# Shaping a minibinder for a DUF4926 domain

The site on this bacterial DUF4926 domain-containing protein poses a mixed chemical problem. Its strands and loops set nonpolar side chains beside acidic ones. A binder has to cover greasy surface while compensating any polar group that it separates from water.

We follow an 83-residue helical minibinder through rounds of swaps, each made on the best design so far, called the current lead. Every structure and binding outcome here is computed, and none comes from measurement.

Target sequence: MKELDLVVLERDIDEYGLKRGDIGTIVHCYGDSRTLEVEFSTVDGQTITVLTMTDADIRPLKPSEIFHARELTLPQAIEGR

Starting binder: SMEEIKEKAKRIIIEKLDEAIKEFPDEEIPELARELKENVNKVGSVGIGAQAIRLIELARDGIIPIEELKEELRKKVEILKNN

Here is the predicted structure of the unmutated complex.
Amino acid sequence: MKELDLVVLERDIDEYGLKRGDIGTIVHCYGDSRTLEVEFSTVDGQTITVLTMTDADIRPLKPSEIFHARELTLPQAIEGR
Amino acid sequence: SMEEIKEKAKRIIIEKLDEAIKEFPDEEIPELARELKENVNKVGSVGIGAQAIRLIELARDGIIPIEELKEELRKKVEILKNN
Repeated sequence: MKELDLVVLERDIDEYGLKRGDIGTIVHCYGDSRTLEVEFSTVDGQTITVLTMTDADIRPLKPSEIFHARELTLPQAIEGR
Repeated sequence: SMEEIKEKAKRIIIEKLDEAIKEFPDEEIPELARELKENVNKVGSVGIGAQAIRLIELARDGIIPIEELKEELRKKVEILKNN
């Protein structure tokens, strides 16, 4: 996995209203470690959060997968307004 | 810093959009890529730009047809222009 790859969340993150299956973007890979910074954002380009994650939390988006829209059900963390 | 990390990611997105402008024949895709490039710097996230680059790469590899790439890029440009 490398910077700007799309990834799929493998677990819920209730703090931010994120669910398994949500798509994130890798914004940084730390050296040879398995630690990544992953951005989750709305379709209009606002950052929900950037999380420090490992390959236990995410998987690569597959070529056969399509983009799907999900509405946030707990919209509490609107950062940087 | 996260600001530096995101600025690097945006520069990579812009570089890949510039490649797309040169690669596709003089049709709608270069225009859509130019519009995306102009708007990538205005938003705080990199996700929509990364999604556009993935779609371009899929079309380049023959995995999706050019008409599907155009449709998806039009959607992304419309979202960005309305913000």

## 1. R54W

Binder R54, in helix 3, lies against target L6 and L61 and hydrogen-bonds to the backbone of L61 and K62. With tryptophan there, predicted binding is improved, and this design becomes the current lead.

W54 gives up the hydrogen bonds but spreads across target L6, L61, K62, P63 and F67. A broad ring probably suits this largely nonpolar patch better than a charged group.

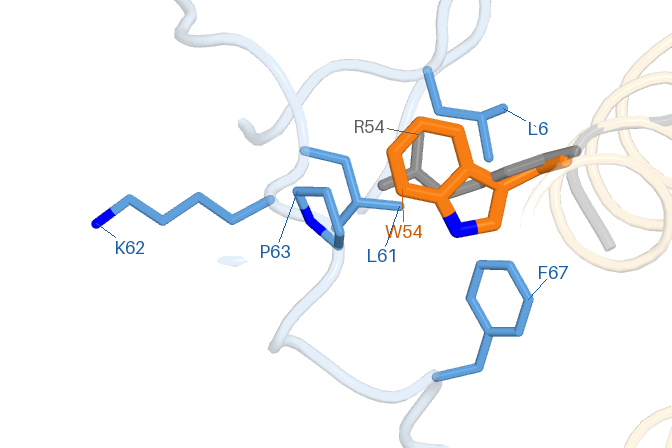
R54W beside target L6, L61, K62, P63 and F67, with the old side chain gray, the new one orange and target residues blue. Throughout, dashed lines are the polar contacts of just the one model drawn; a bond that most other predictions lack is treated as absent in the text.

## 2. I13A+G44E

Binder I13, in helix 1, touches target L4, while binder loop residue G44 only grazes target E39, G45 and T47. Predicted affinity rises, and both swaps are carried forward.

A13 still reaches L4. E44 hydrogen-bonds to the backbone of target G45 and T47 and rests against T47. Firmer loop pairing may explain the gain, though neither swap is tested alone.

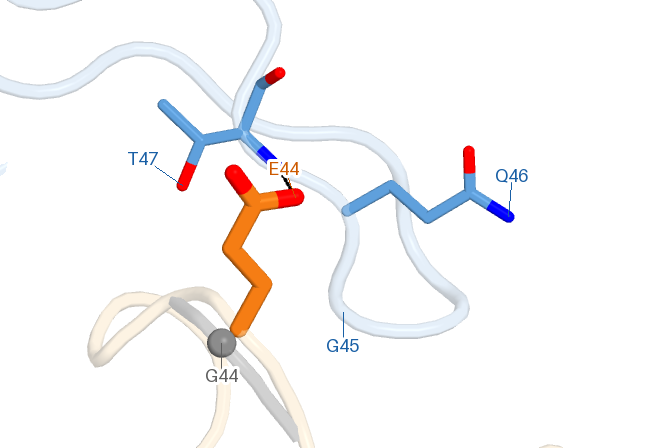
G44E with target G45, Q46 and T47.

## 3. A50K

In helix 3, binder A50 sits against target T25. Lysine makes predicted binding much weaker, so the current lead stands.

K50 reaches target L4 and L6 instead, and binder A9 and A13 lose their previous contacts. A long, charged side chain probably crowds this nonpolar spot.

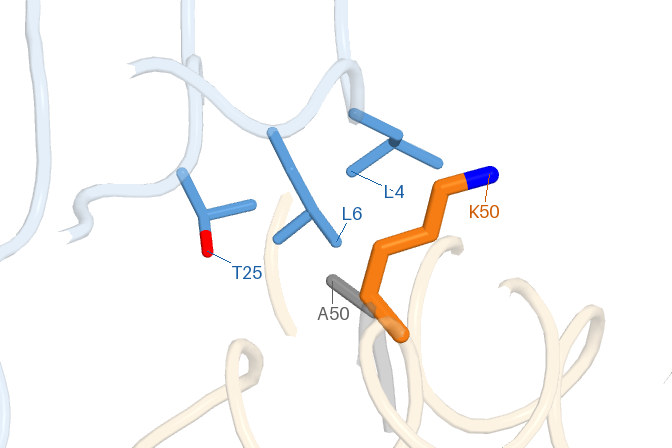
A50K with target L4, L6 and T25.

## 4. V46K+A50M+I53D

Binder V46 touches target L4 and makes a backbone hydrogen bond to target E39. Further along helix 3, A50 meets target T25 and I53 skims L4. By the model, this variant is far less likely to bind, and it is dropped.

No reliable bound arrangement emerges, so there are no new contacts to read. Added charge and bulk near nonpolar surface are plausible causes, but the swaps cannot be separated.

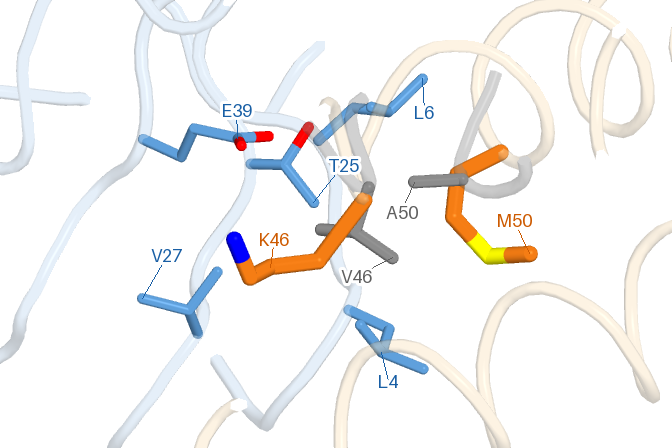
V46K and A50M with target L4, L6, T25, V27 and E39.

## 5. K6G+A13K+E44K

Binder K6 forms a salt bridge with target E39 and a hydrogen bond with T47. Binder A13 touches target L4, and E44 pairs with the target backbone at G45 and T47. Predicted affinity falls sharply, and the swaps are discarded.

G6 has no stable partner, K13 and K44 make only glancing contact, and binder S45 loses its backbone pairing with target G45. Losing several polar links together probably matters, and glycine may also loosen helix 1.

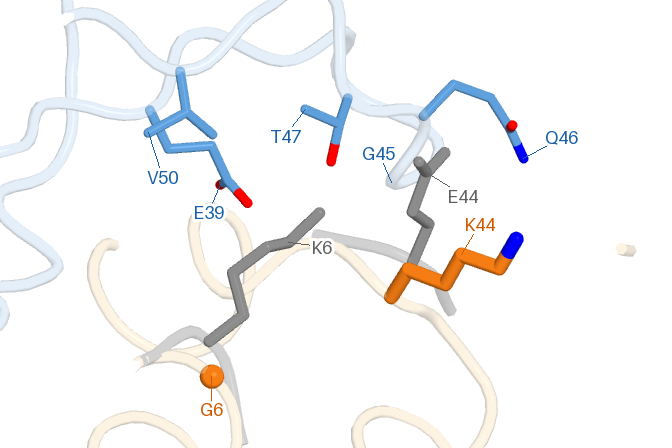
E44K and K6G with target E39, G45, Q46, T47 and V50.

## 6. Q51V

Binder Q51, in helix 3, rests on target L6 and F67. Predicted binding is reduced with valine, so glutamine stays.

V51 touches the same pair, although binder I63 loses target P63 and other contacts shift. The local contacts do not explain the drop; valine's branching may fit the helix less well.

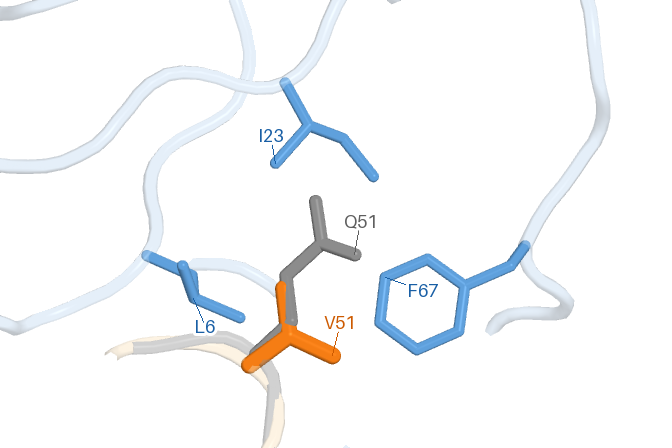
Q51V with target L6, I23 and F67.

## 7. M2R+V46A+I79M

Binder M2 lies on target E37 and V50, binder V46 meets target L4 and E39, and I79 in helix 4 touches target V43. The combination has lower predicted affinity and is set aside.

R2 gains a salt bridge to E37 and hydrogen bonds to target T52 and the V50 backbone, while M79 keeps its neighbor. However, A46 loses L4, and binder K6 loses its salt bridge to E39. These losses may outweigh the new bonds.

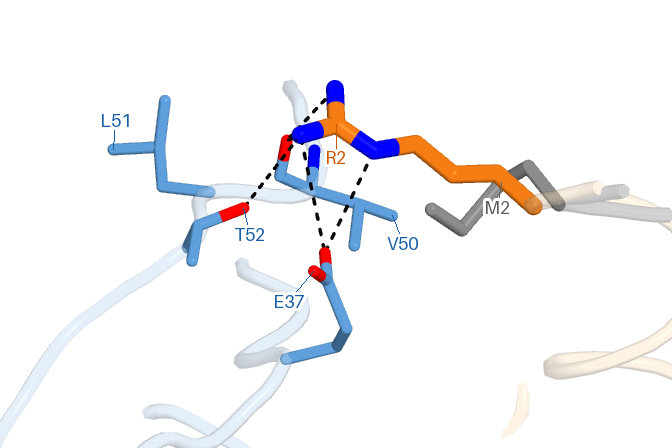
M2R with target E37, V50, L51 and T52.

## 8. M2L+V43T+L55E

Binder M2 touches target E37 and V50, the binder's loop residue V43 meets target G45, and L55 in helix 3 leans on target F67. Predicted binding is weaker, and the current lead holds.

L2 retains only V50, while T43 and E55 keep their partners. A carboxylate against the F67 ring is a plausible cost, though this round does not isolate it.

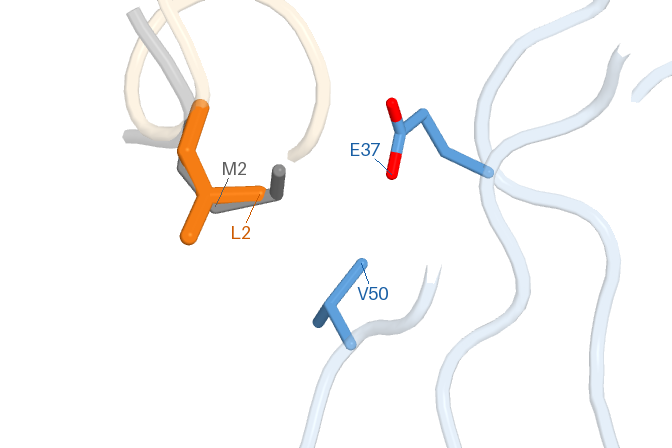
M2L with target E37 and V50.

## 9. L55W

Binder L55, the neighbor of target F67, now changes alone. Predicted affinity is higher, and W55 joins the current lead.

The tryptophan also lies on F67, while binder V46 shifts from target L4 to V27 and E39, and binder A50 gains L4. Contact between two aromatic rings probably helps, perhaps along with this resettling of helix 3.

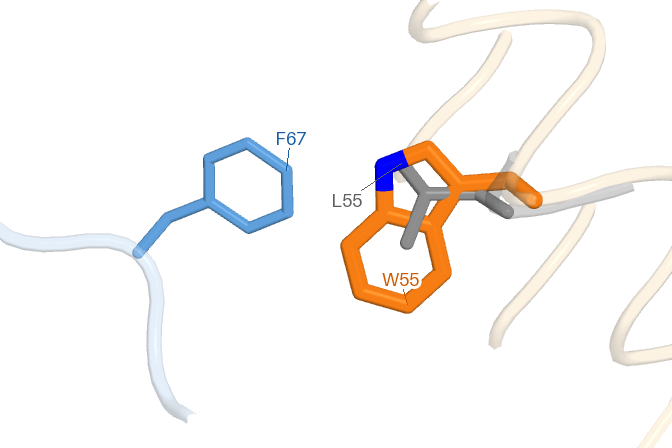
L55W with target F67.

## 10. W54T

Binder W54 spans target L6, L61, K62, P63 and F67. Threonine greatly reduces predicted binding, so tryptophan remains.

T54 reaches only L6. Together with round 1, this single swap suggests that broad coverage of the patch is what counts here.

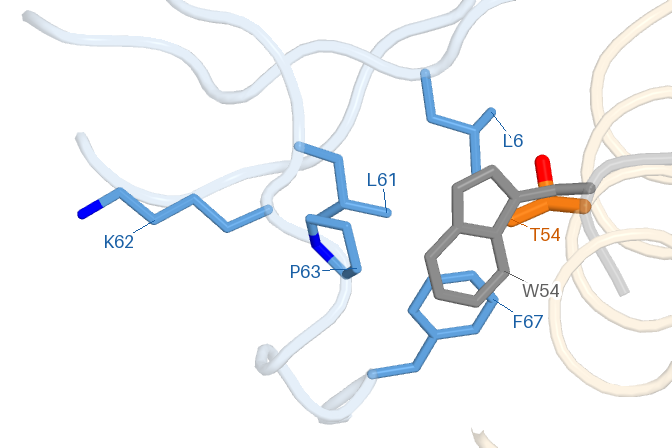
W54T with target L6, L61, K62, P63 and F67.

## 11. Q51L

Binder Q51 still contacts target L6 and F67. With leucine, predicted affinity falls steeply, and the swap is rejected.

L51 keeps F67 but loses L6, and binder V46 loses its side-chain contacts with target V27 and E39. Both nonpolar replacements have now fared worse, so glutamine's shape or polar tip may suit this position despite its greasy neighbors.

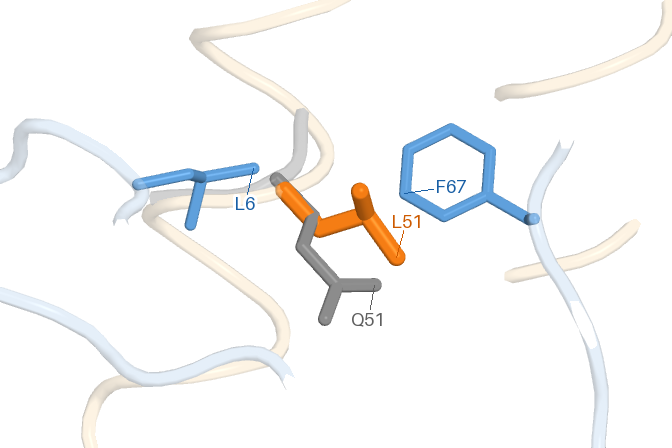
Q51L with target L6 and F67.

## 12. I5M+A13L

In helix 1, binder I5 touches target V27 and H28, and binder A13 touches target L4. Predicted binding is essentially unchanged, and neither swap is kept.

M5 holds H28 and trades V27 for target Y30 and E37, while L13 stays on L4. The gains and losses may simply balance.

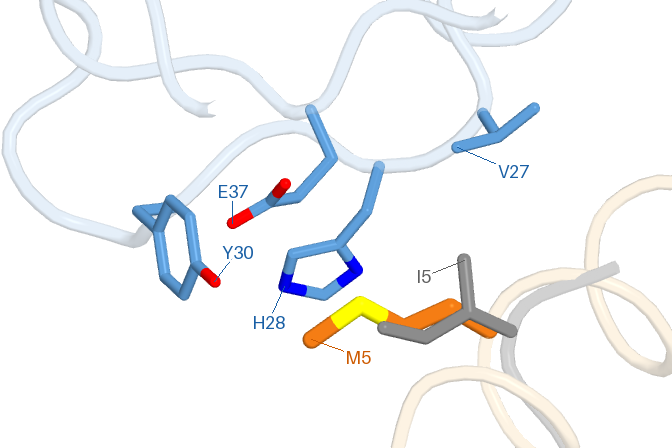
I5M with target V27, H28, Y30 and E37.

## 13. S45G+K76I

Binder loop residue S45 nestles against target G45, hydrogen-bonding to it through both backbone and side chain. K76, in helix 4, has no lasting target contact. The model rates this variant less likely to bind, and it is left behind.

The new glycine keeps only the backbone bond, and I76 gains no partner. The missing hydroxyl or a floppier loop could be responsible, but an effect of K76I cannot be excluded.

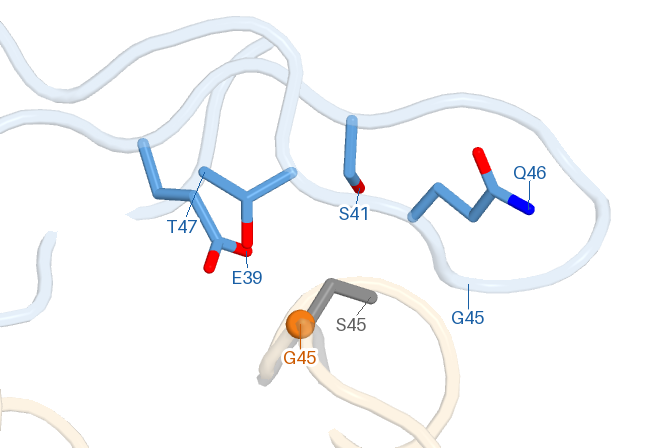
Binder swap S45G with target E39, S41, G45, Q46 and T47.

## 14. A13V+E44P+G47S

Binder A13 touches target L4, binder E44 bonds to the backbone of target G45 and T47, and the backbone of binder G47 bonds to target E39. Predicted binding is stronger, and all three swaps enter the current lead.

V13 stays on L4, and P44 trades the glutamate's bonds for contact with target Q46. S47 keeps the E39 bond and adds one to target S41, while the side chain of binder S45 switches to E39 and S41. A stiffer loop and the extra hydroxyl may both help, but no single swap can take the credit.

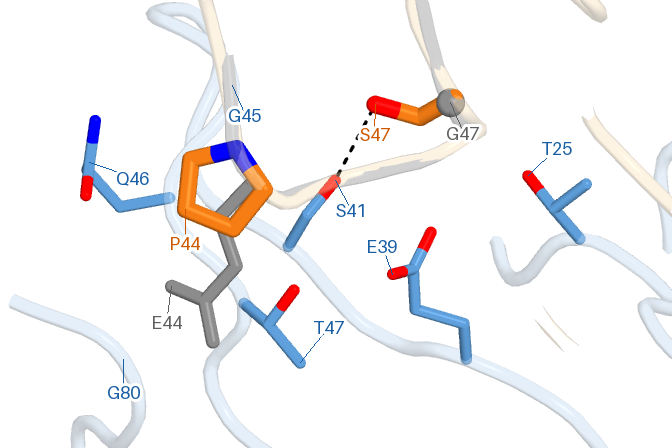
E44P and G47S with target residues including E39, S41, G45, Q46 and T47.

## 15. I5F

Binder I5 rests on target V27 and H28. Phenylalanine leaves predicted affinity about level, so isoleucine stays.

F5 keeps both contacts and adds target Y30 and E37. As in round 12, reaching these residues seems to bring little benefit.

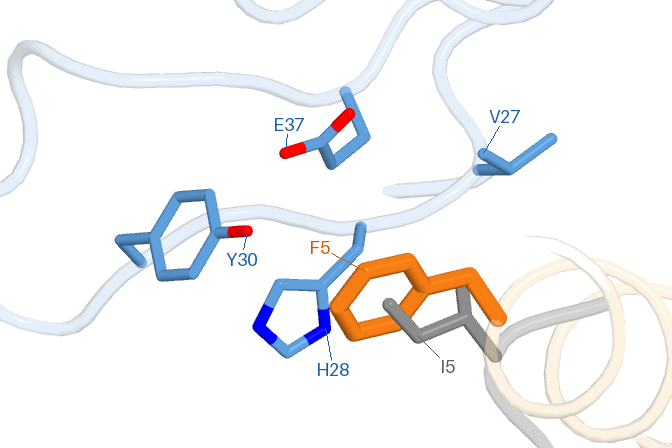
I5F with target V27, H28, Y30 and E37.

## 16. K8E

Binder K8, in helix 1, forms a salt bridge with target E3 in the starting design but now only brushes E3 and H28. After the charge reversal, predicted binding is about the same, and the swap is not adopted.

E8 has no consistent target contact. It probably sits too far out for its charge to matter much.

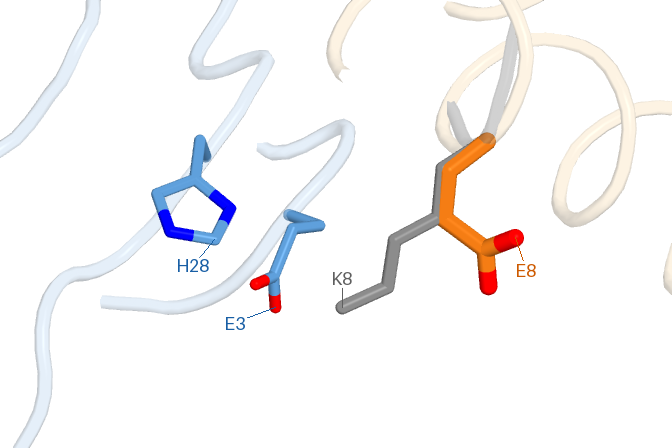
K8E with target E3 and H28.

## What the predictions favor

The best design is the one from round 14, carrying A13V after the earlier I13A, E44P after G44E, and G47S, R54W and L55W. Its modelled interface is confident, and its predicted binding is far stronger than the starting binder's.

Final binder: SMEEIKEKAKRIVIEKLDEAIKEFPDEEIPELARELKENVNKVPSVSIGAQAIWWIELARDGIIPIEELKEELRKKVEILKNN

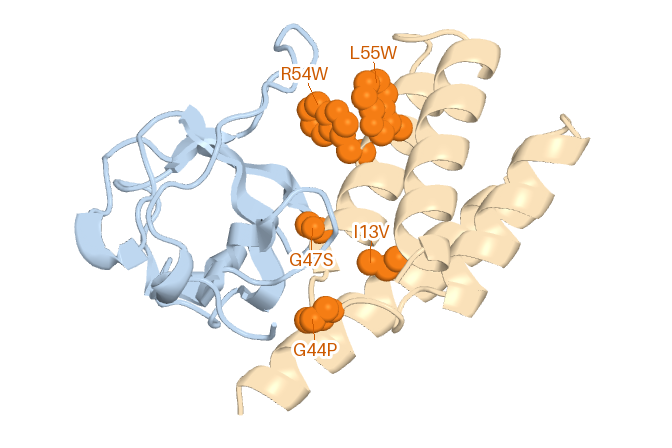
The final complex, with the target pale blue, the binder pale orange and side chains that differ from the start as orange spheres.

The predictions most clearly favor tryptophan at binder positions 54 and 55, together covering target L6, L61, K62, P63 and F67. Nearby, they prefer glutamine to valine or leucine at 51, and a small alanine to lysine at 50.

Around target E39, S41 and the G45 loop, they favor a polar network from binder K6, S45 and S47, with proline at 44 and valine at 46. That evidence comes from combined swaps and is less certain. Binder positions 5 and 13 appear to accept several nonpolar side chains, and position 8 tolerates either charge.

The modelled results argue against shrinking binder position 54 or putting a long, charged side chain at 50. More tentatively, they warn against charges facing target L4 or F67, and against removing the binder's lysine partner for E39.